Substitutions in a nanobody directed at an FeS cluster biogenesis domain-containing protein

Target sequence: MSVNISDFAAKQIAKILAGQPGKIALRISVEGGGCSGFSYKYDLVSENKEDDFIIKKDGAVVFIDSISLPFMEGAEIDFVDDLMGQSFQIHNPNARSSCGCGVSFSI

Starting nanobody, numbered sequentially like the target: QVQLQESGGGLVQAGGSLRLSCKASGIIFSSYVMTWYRQAPGKERELVAIIFTGGDAPSVDSVKGRFTISRDNVQNTVYLEMNNLKPEDTAVYYCNAGNKRTGEQYWGQGTQVTVSS

A model of the two together, with the target as the first chain:
């Protein structure tokens, strides 16, 4: 299983975590819903679950639950900062028919 | 004891169709994300379909819309309808049940699908 974080996304995740004392990682999960039948959920969390897949890069820490991980195999987590706003974008080879929505995470 | 039992595999000619079933017992079926995987000899297991607890089932690019997953929460069964089958679809197909809240996962023993040219 492999999931990658782009350099820019890693910098942004590290920055977000540095600004949130007590939060140790960004959790990314896949849930039903959205225009393509699935959506990504982003949560800042203070602890991992036993079966989490953990990605560490350049100060970024990402947790992915064991149920979401197979659907995300080969995906790259990216971050986009443009005129439409700031958002994570996930380039997923298993399901490229997403509506392109970046989902703002609650903090 | 939790059991997942796949059925419906077999030999089929290219271009044909099969419907696989996976009956679950020993779990609260409606609380599980259901997934179909396949594994051909010498290859890694790959996800071919997923259906979430609410019934959403996104398309999976590796099968290009030829496979349709559905679930019947009354019969505790998940189905995989496979259409326009190709020799490269030949594999053992596995059912998986995963609970996102607890992290629990269960696997069936698999059912063989063989597609002849």
């Amino acid at each position: 299983m492999s999931v990658n974080i782009s350099d820019f996304a890693a910098k942004q995740i590290a920055k977000i975590l540095a600004g949130q004392p007590g939060k140790i990682a960004l959790r990314i999960s896949v849930e039903g819903g959205g225009c393509s039948g699935f959506s990504y959920k982003y949560d800042l969390v203070s602890e991992n679950k036993e079966d989490d897949f953990i990605i560490k890069k350049d100060g970024a820490v990402v947790f992915i639950d064991s149920i979401s991980l197979p659907f995300m195999e080969g995906a790259e987590i990216d971050f986009v900062d443009d005129l439409m706003g700031q958002s994570f974008q996930i380039h997923n080879p298993n399901a490229r028919s997403s509506c392109g929505c970046g989902v703002s995470f609650s903090i | 004891q939790v059991q997942l039992q796949e059925s419906g595999g077999g030999l089929v000619q290219a271009g044909g169709s099969l419907r696989l079933s996976c009956k679950a017992s020993g779990i609260i079926f409606s609380s599980y994300v259901m997934t179909w995987y396949r594994q051909a000899p010498g290859k890694e297991r790959e996800l071919v379909a997923i259906i979430f607890t609410g019934g959403d089932a996104p398309s999976v690019d590796s099968v290009k819309g030829r496979f349709t997953i559905s679930r019947d929460n009354v019969q505790n069964t998940v189905y995989l309808e496979m259409n326009n089958l190709k020799p490269e679809d030949t594999a053992v197909y596995y059912c998986n049940a995963g609970n996102k809240r607890t992290g629990e996962q269960y696997w069936g023993q698999g059912t063989q699908v063989t597609v002849s040219s």

All structures and effects were computed by comparing predicted interfaces, and none was measured.

Round 1. The starting design received A57→L + Q105→Y. A57, in CDR2, had only grazed target G37, while Q105, in CDR3, had hydrogen-bonded to the backbone of target S66 and packed against I67. When the pair was applied, contact with the target was predicted to weaken sharply. No reliable complex emerged, and the parent was kept. Either larger side chain may have crowded the interface.

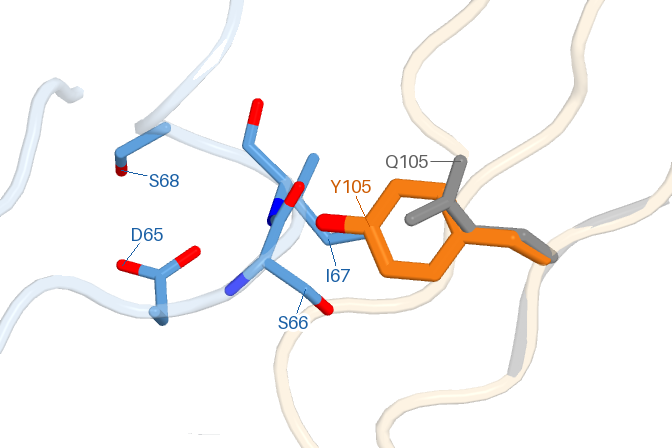
Q105→Y overlaid on the parent's pose near target D65, S66, I67 and S68, with the old side chain gray, the new one orange and the target blue. The close-ups each come from a single predicted structure, whose polar contacts are dashed; the text counts only contacts that most of the models share.

Round 2. S59→V + R101→K altered two peripheral residues: S59 in CDR2 had brushed target N94 and A95, and R101 in CDR3 had brushed target K49. With both in place, the target was engaged better in the model, and this variant became the parent. V59 made no steady contact and K101 remained marginal. Elsewhere, binder D61 gained packing against target A95 and a hydrogen bond to the R96 backbone, and binder K100 gained a salt bridge with target E31, although binder P58 lost target F71. The benefit was probably indirect, through the seating of neighbouring residues.

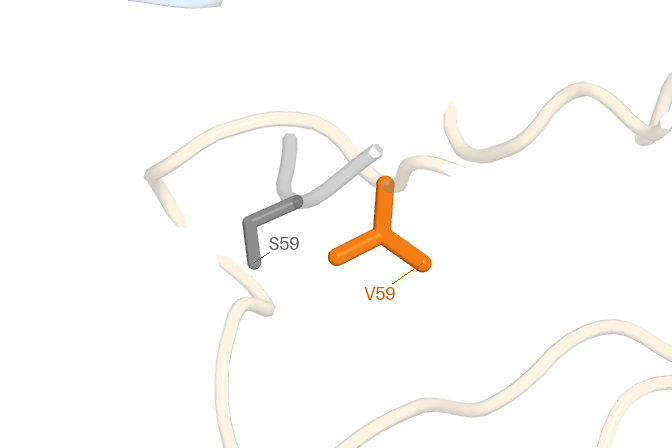
S59→V, with no target residue close enough to be drawn.

Round 3. In F52→Q + G103→F, the CDR2 phenylalanine had lain against target V30, E31 and G32, and the CDR3 glycine had barely reached target D51 and S66. The resulting sequence was predicted to bind far more loosely. It had no dependable pose and was set aside. Glycine leaves a strand's backbone exposed, so the flat ring of F52 may have suited target G32 better than a flexible amide could. Added bulk at binder position 103 was another possible cause.

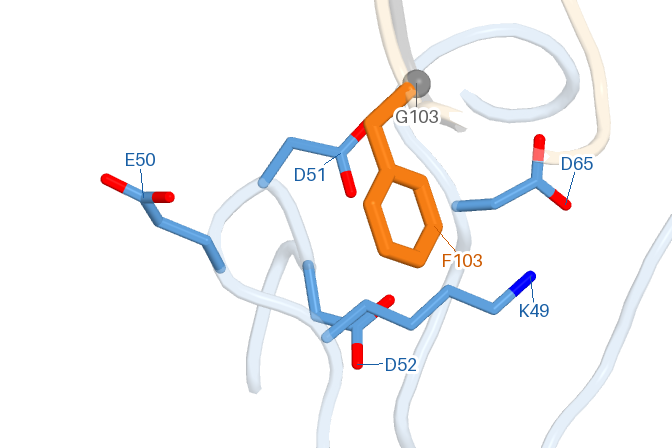
G103→F overlaid on the parent's pose near target K49, E50, D51, D52 and D65.

Round 4. F52→W + N99→D enlarged the ring on target V30–G32 and charged a CDR3 residue that had skimmed target I67. So modified, the binder was expected to bind much less readily, and the parent stood. W52 kept the old contacts, added target F38 and hydrogen-bonded to the G37 backbone, while D99 still only skimmed I67. Binder L47 and I50 also gained target F38, and binder V60 reached target I107. However, binder V33 lost target I67, and binder Y37 and L47 lost target P70. The larger ring may have shifted the nanobody off this hydrophobic patch, though N99→D could have contributed.

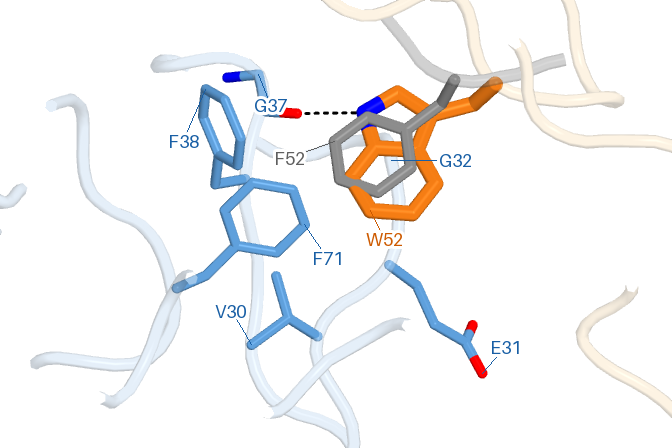
F52→W beside target V30, E31, G32, G37, F38 and F71.

Round 5. F52→Y + P58→I changed two CDR2 residues, the first resting on target V30–G32 and the second on target G37 and F38. With these substitutions applied, predicted contact fell steeply. The variant could not be placed with confidence and was dropped. The added hydroxyl may have fitted poorly, or the loop may have needed proline's constrained backbone.

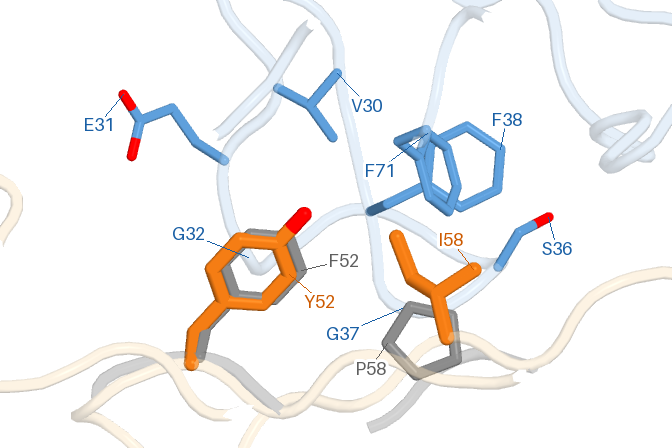
F52→Y + P58→I overlaid on the parent's pose near target V30–G32, S36–F38 and F71.

Round 6. P58→G + K100→E removed the proline on target G37 and F38 and reversed a charge in CDR3. K100 had formed salt bridges with target E31 and D65, hydrogen-bonded to S68 and the V30 backbone, and packed against I67; its own backbone had bonded to target K49. With the pair in place, modelled engagement was far worse than the parent's. No credible pose remained. Glutamate would probably be repelled by the target's carboxylates, and glycine may also have loosened CDR2.

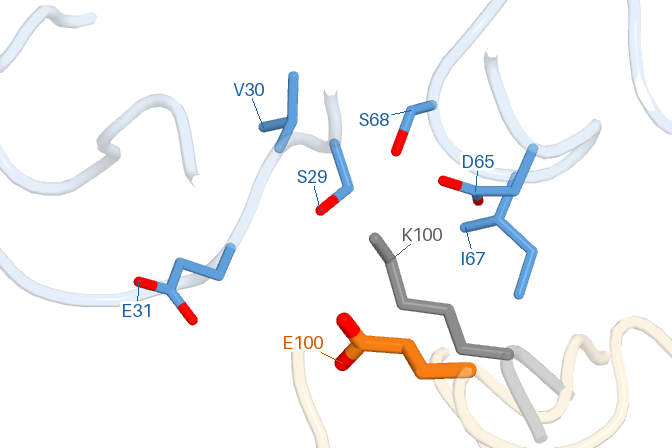
K100→E among target S29, V30, E31, D65, I67 and S68.

Round 7. D56→S + K100→I replaced the same lysine together with a CDR2 aspartate, which had packed against target G32 and G37 and hydrogen-bonded to the G33 backbone. This sequence was computed to bind much more loosely. Its placement was uncertain, and it was not retained. Isoleucine could supply neither the lysine's charge nor its side-chain hydrogen bonds, and serine may have been too short to reach target G33.

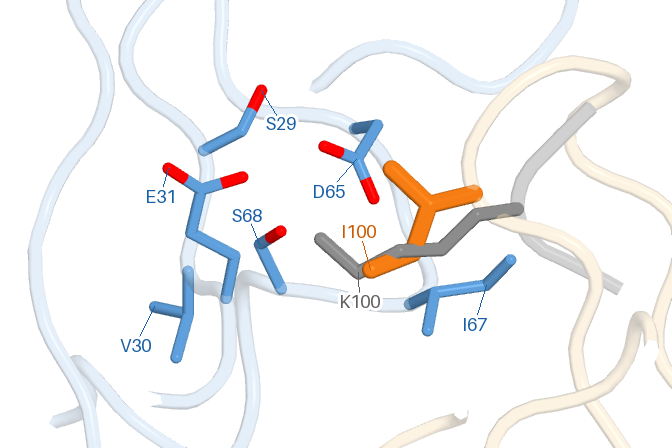
K100→I among target S29, V30, E31, D65, I67 and S68.

Round 8. F52→L + D56→T altered both CDR2 residues that met target G32. Carrying them, the binder was predicted to bind far less readily. No convincing complex formed, and the parent stayed. Leucine preserved hydrophobicity without a flat face and threonine preserved polarity without a charge, so either position may have required more than a broadly similar side chain.

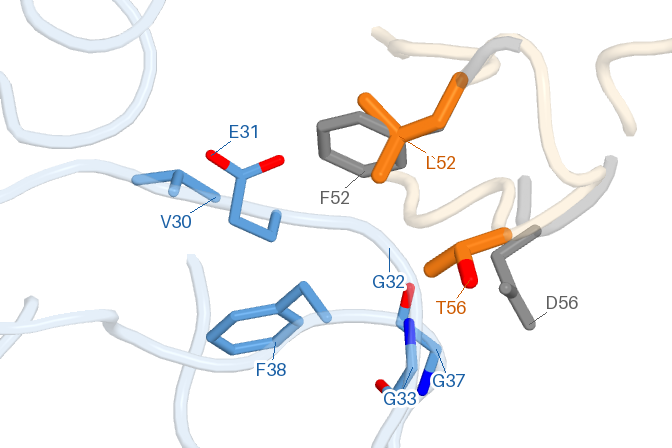
F52→L + D56→T overlaid on the parent's pose near target V30–G33, G37 and F38.

Round 9. D56→G + K100→P removed the aspartate bonded to target G33 and the lysine paired with target E31 and D65. When both were applied, contact was expected to weaken greatly. The variant lacked a trustworthy pose and was discarded. Neither new side chain could make the former polar bonds, and proline may additionally have distorted CDR3.

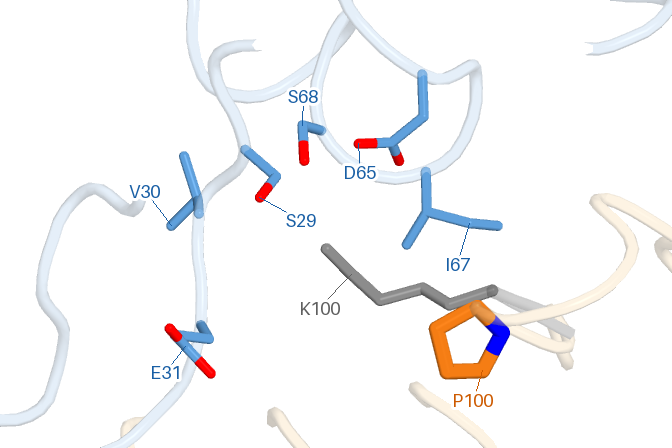
K100→P among target S29, V30, E31, D65, I67 and S68.

Round 10. K100→H + G103→K were confined to CDR3, where K100 had bridged the target's acidic residues and G103 had lain at the fringe of target D51 and S66. With them in place, the target was engaged far worse than by the parent in the prediction. No pose was well supported. Histidine, shorter and mostly neutral, probably could not stand in for lysine, and a positive charge at position 103 evidently brought no rescue.

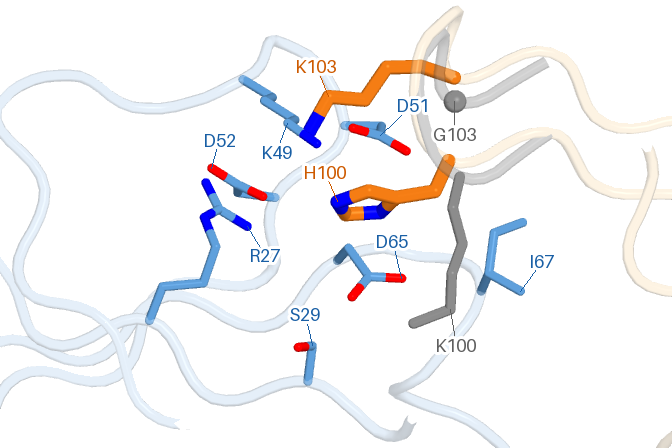
K100→H + G103→K overlaid on the parent's pose near target R27, S29, K49, D51, D52, D65 and I67.

Round 11. D56→N + P58→R changed the CDR2 residues lying against target G32, G33, G37 and F38. The sequence containing them bound much more loosely in the model. It found no reliable position and was rejected. Asparagine kept the aspartate's shape, so the missing charge may have mattered, but a long arginine in place of the compact proline could equally have been responsible.

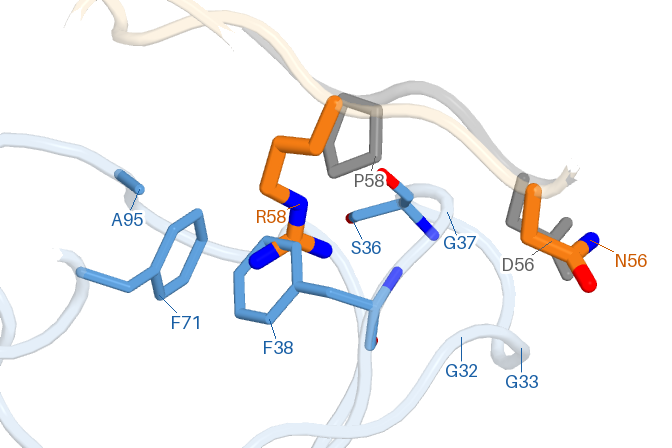
D56→N + P58→R overlaid on the parent's pose near target G32, G33, S36–F38, F71 and A95.

Round 12. P58→R + K100→R again replaced the proline on target G37 and F38, this time with a conservative exchange of the lysine at target E31 and D65. The binder was now predicted to bind far less readily. No dependable complex was obtained, and the parent was kept. The broad guanidinium group may have fitted the lysine's site poorly, but P58→R, shared with round 11, could have explained the loss alone.

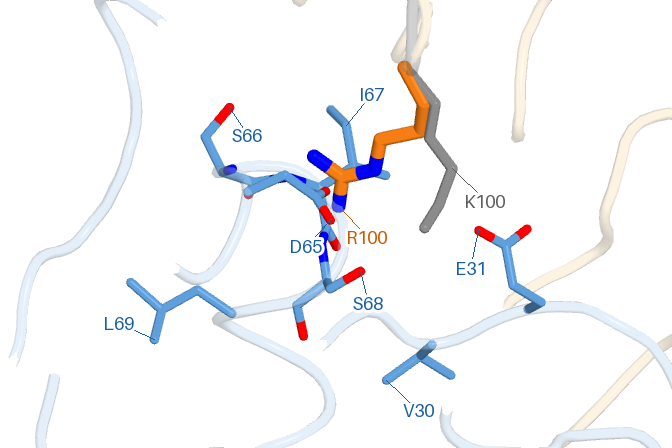
K100→R overlaid on the parent's pose near target V30, E31 and D65–L69.

Round 13. V33→I + D56→I lengthened a CDR1 residue that had packed against target I67 and replaced the aspartate at target G32, G33 and G37. Once these were applied, computed contact weakened severely. The pose was unresolved, and the variant was abandoned. D56→I seemed the likelier cause, since a branched hydrocarbon cannot hydrogen-bond to an exposed backbone.

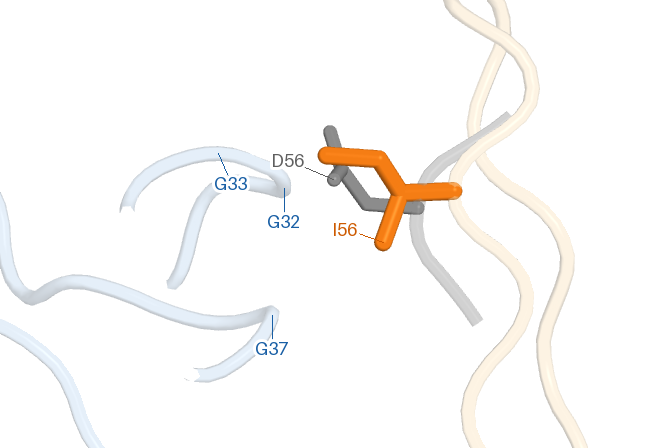
D56→I beside target G32, G33 and G37.

Round 14. F52→Y + P58→K revisited the ring on target V30–G32 and the proline on target G37 and F38. With both in place, predicted engagement was far poorer than the parent's. No credible arrangement emerged, and the parent remained. As in round 5, the tyrosine hydroxyl and the loss of proline were both plausible causes and could not be separated.

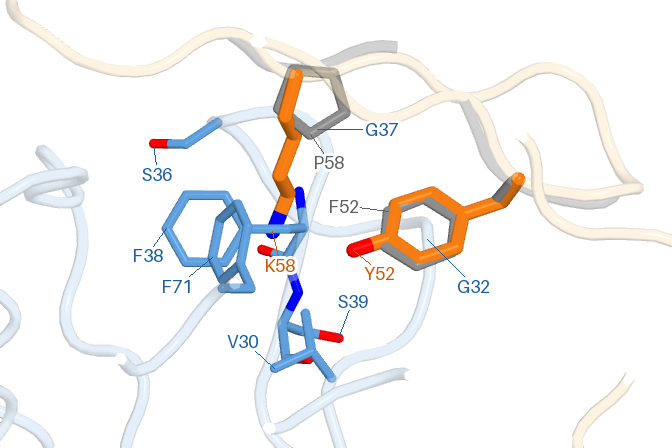
F52→Y + P58→K overlaid on the parent's pose near target V30, G32, S36–S39 and F71.

Round 15. V33→I + I50→M changed the CDR1 residue on target I67 and a CDR2 residue on target F71. The sequence containing them was predicted to bind more tightly and became the parent. I33 and M50 kept the same partners, binder P58 regained target F71, and the salt bridge from binder K100 to target D65 gave way to packing. A slightly larger residue at 33 and a more flexible one at 50 may have fitted the hydrophobic patch more closely, though neither could be credited alone. The presence of I33 here also pointed to D56→I as the problem in round 13.

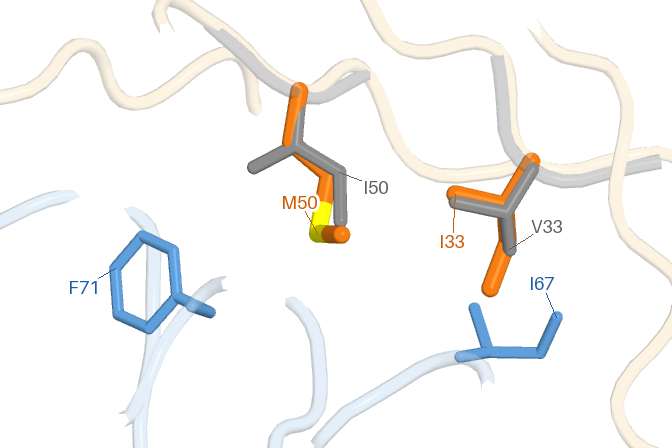
V33→I + I50→M beside target I67 and F71.

Round 16. I33→A + P58→D shortened the residue on target I67 and charged the one on target G37, F38 and F71. Thus altered, the binder was expected to bind much less readily. It had no reliable pose and was not carried forward. Alanine probably fell short of target I67, and a carboxylate would be poorly solvated against the target's aromatic rings.

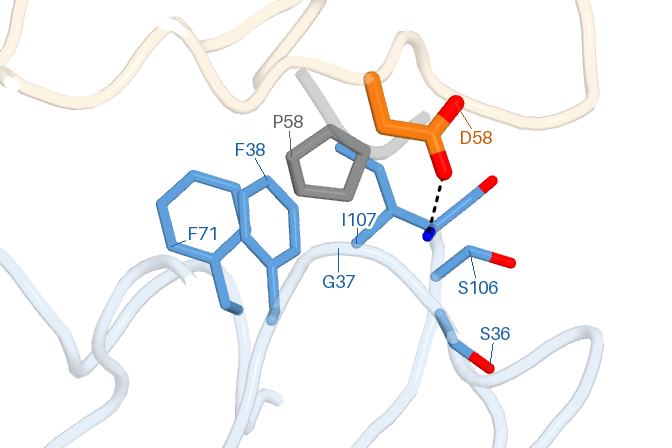
P58→D near target S36, G37, F38, F71, S106 and I107.

Round 17. I33→V + D56→K restored the original residue at target I67 and reversed the charge of the aspartate bonded to target G33. When the pair was applied, contact was predicted to weaken markedly, and the parent was retained. V33 still packed against target I67, and K56 lay against target G32, G33 and G37 without the hydrogen bond. Binder K100 traded packing on target D65 for a salt bridge, but binder L47 lost target P70 and binder Q105 lost its bond to target S66. Because valine had served in earlier parents, D56→K was probably the main cause.

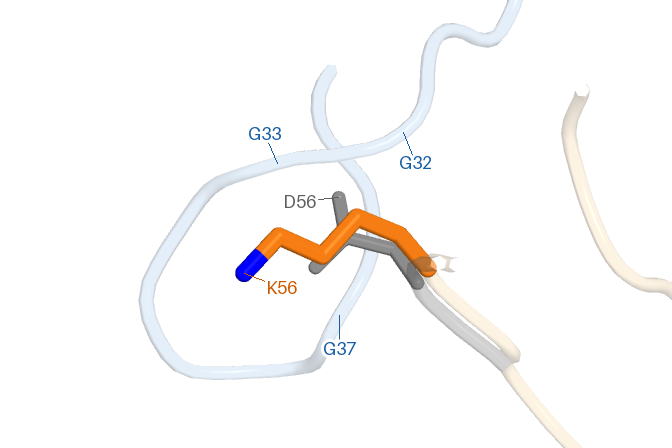
D56→K beside target G32, G33 and G37.

The best design was that of round 15, carrying V33→I + I50→M + S59→V + R101→K. Its modelled interface was confident, and it was predicted to bind far better than the starting nanobody.

Final sequence: QVQLQESGGGLVQAGGSLRLSCKASGIIFSSYIMTWYRQAPGKERELVAMIFTGGDAPVVDSVKGRFTISRDNVQNTVYLEMNNLKPEDTAVYYCNAGNKKTGEQYWGQGTQVTVSS

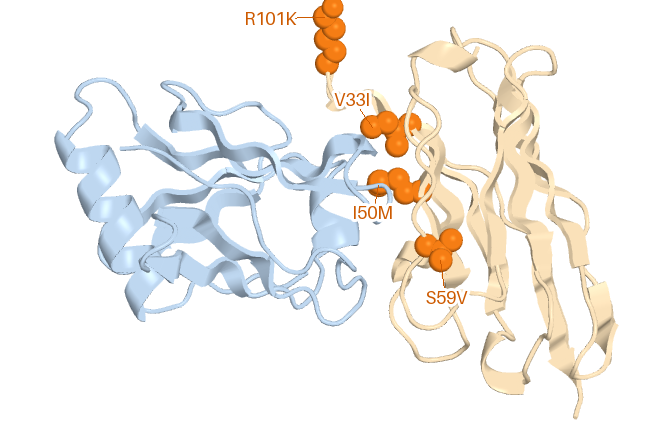
The final complex, with the target pale blue, the binder pale orange and the side chains that differ from the start shown as orange spheres.

The predictions favoured hydrophobic cover over target I67, P70 and F71, supplied by binder I33, Y37, L47, M50 and P58. Along the glycine-rich stretch from target V30 to F38, they favoured phenylalanine at binder position 52, aspartate at 56 to bond with the G33 backbone, and proline at 58. At position 100 they favoured lysine, which paired with target E31 and hydrogen-bonded to V30 and S68. Binder Q105 at target S66 and I67, and binder D61 at target N94–R96, completed the interface, although D61, like Y37 and L47, was never varied.

Every variant that replaced F52, D56, P58 or K100 was predicted to fare far worse, even with similar side chains, so these replacements appeared best avoided, with the caution that substitutions were always tested in pairs. The predicted gains came from modest changes that left those residues intact and preserved the packing against target I67 and P70.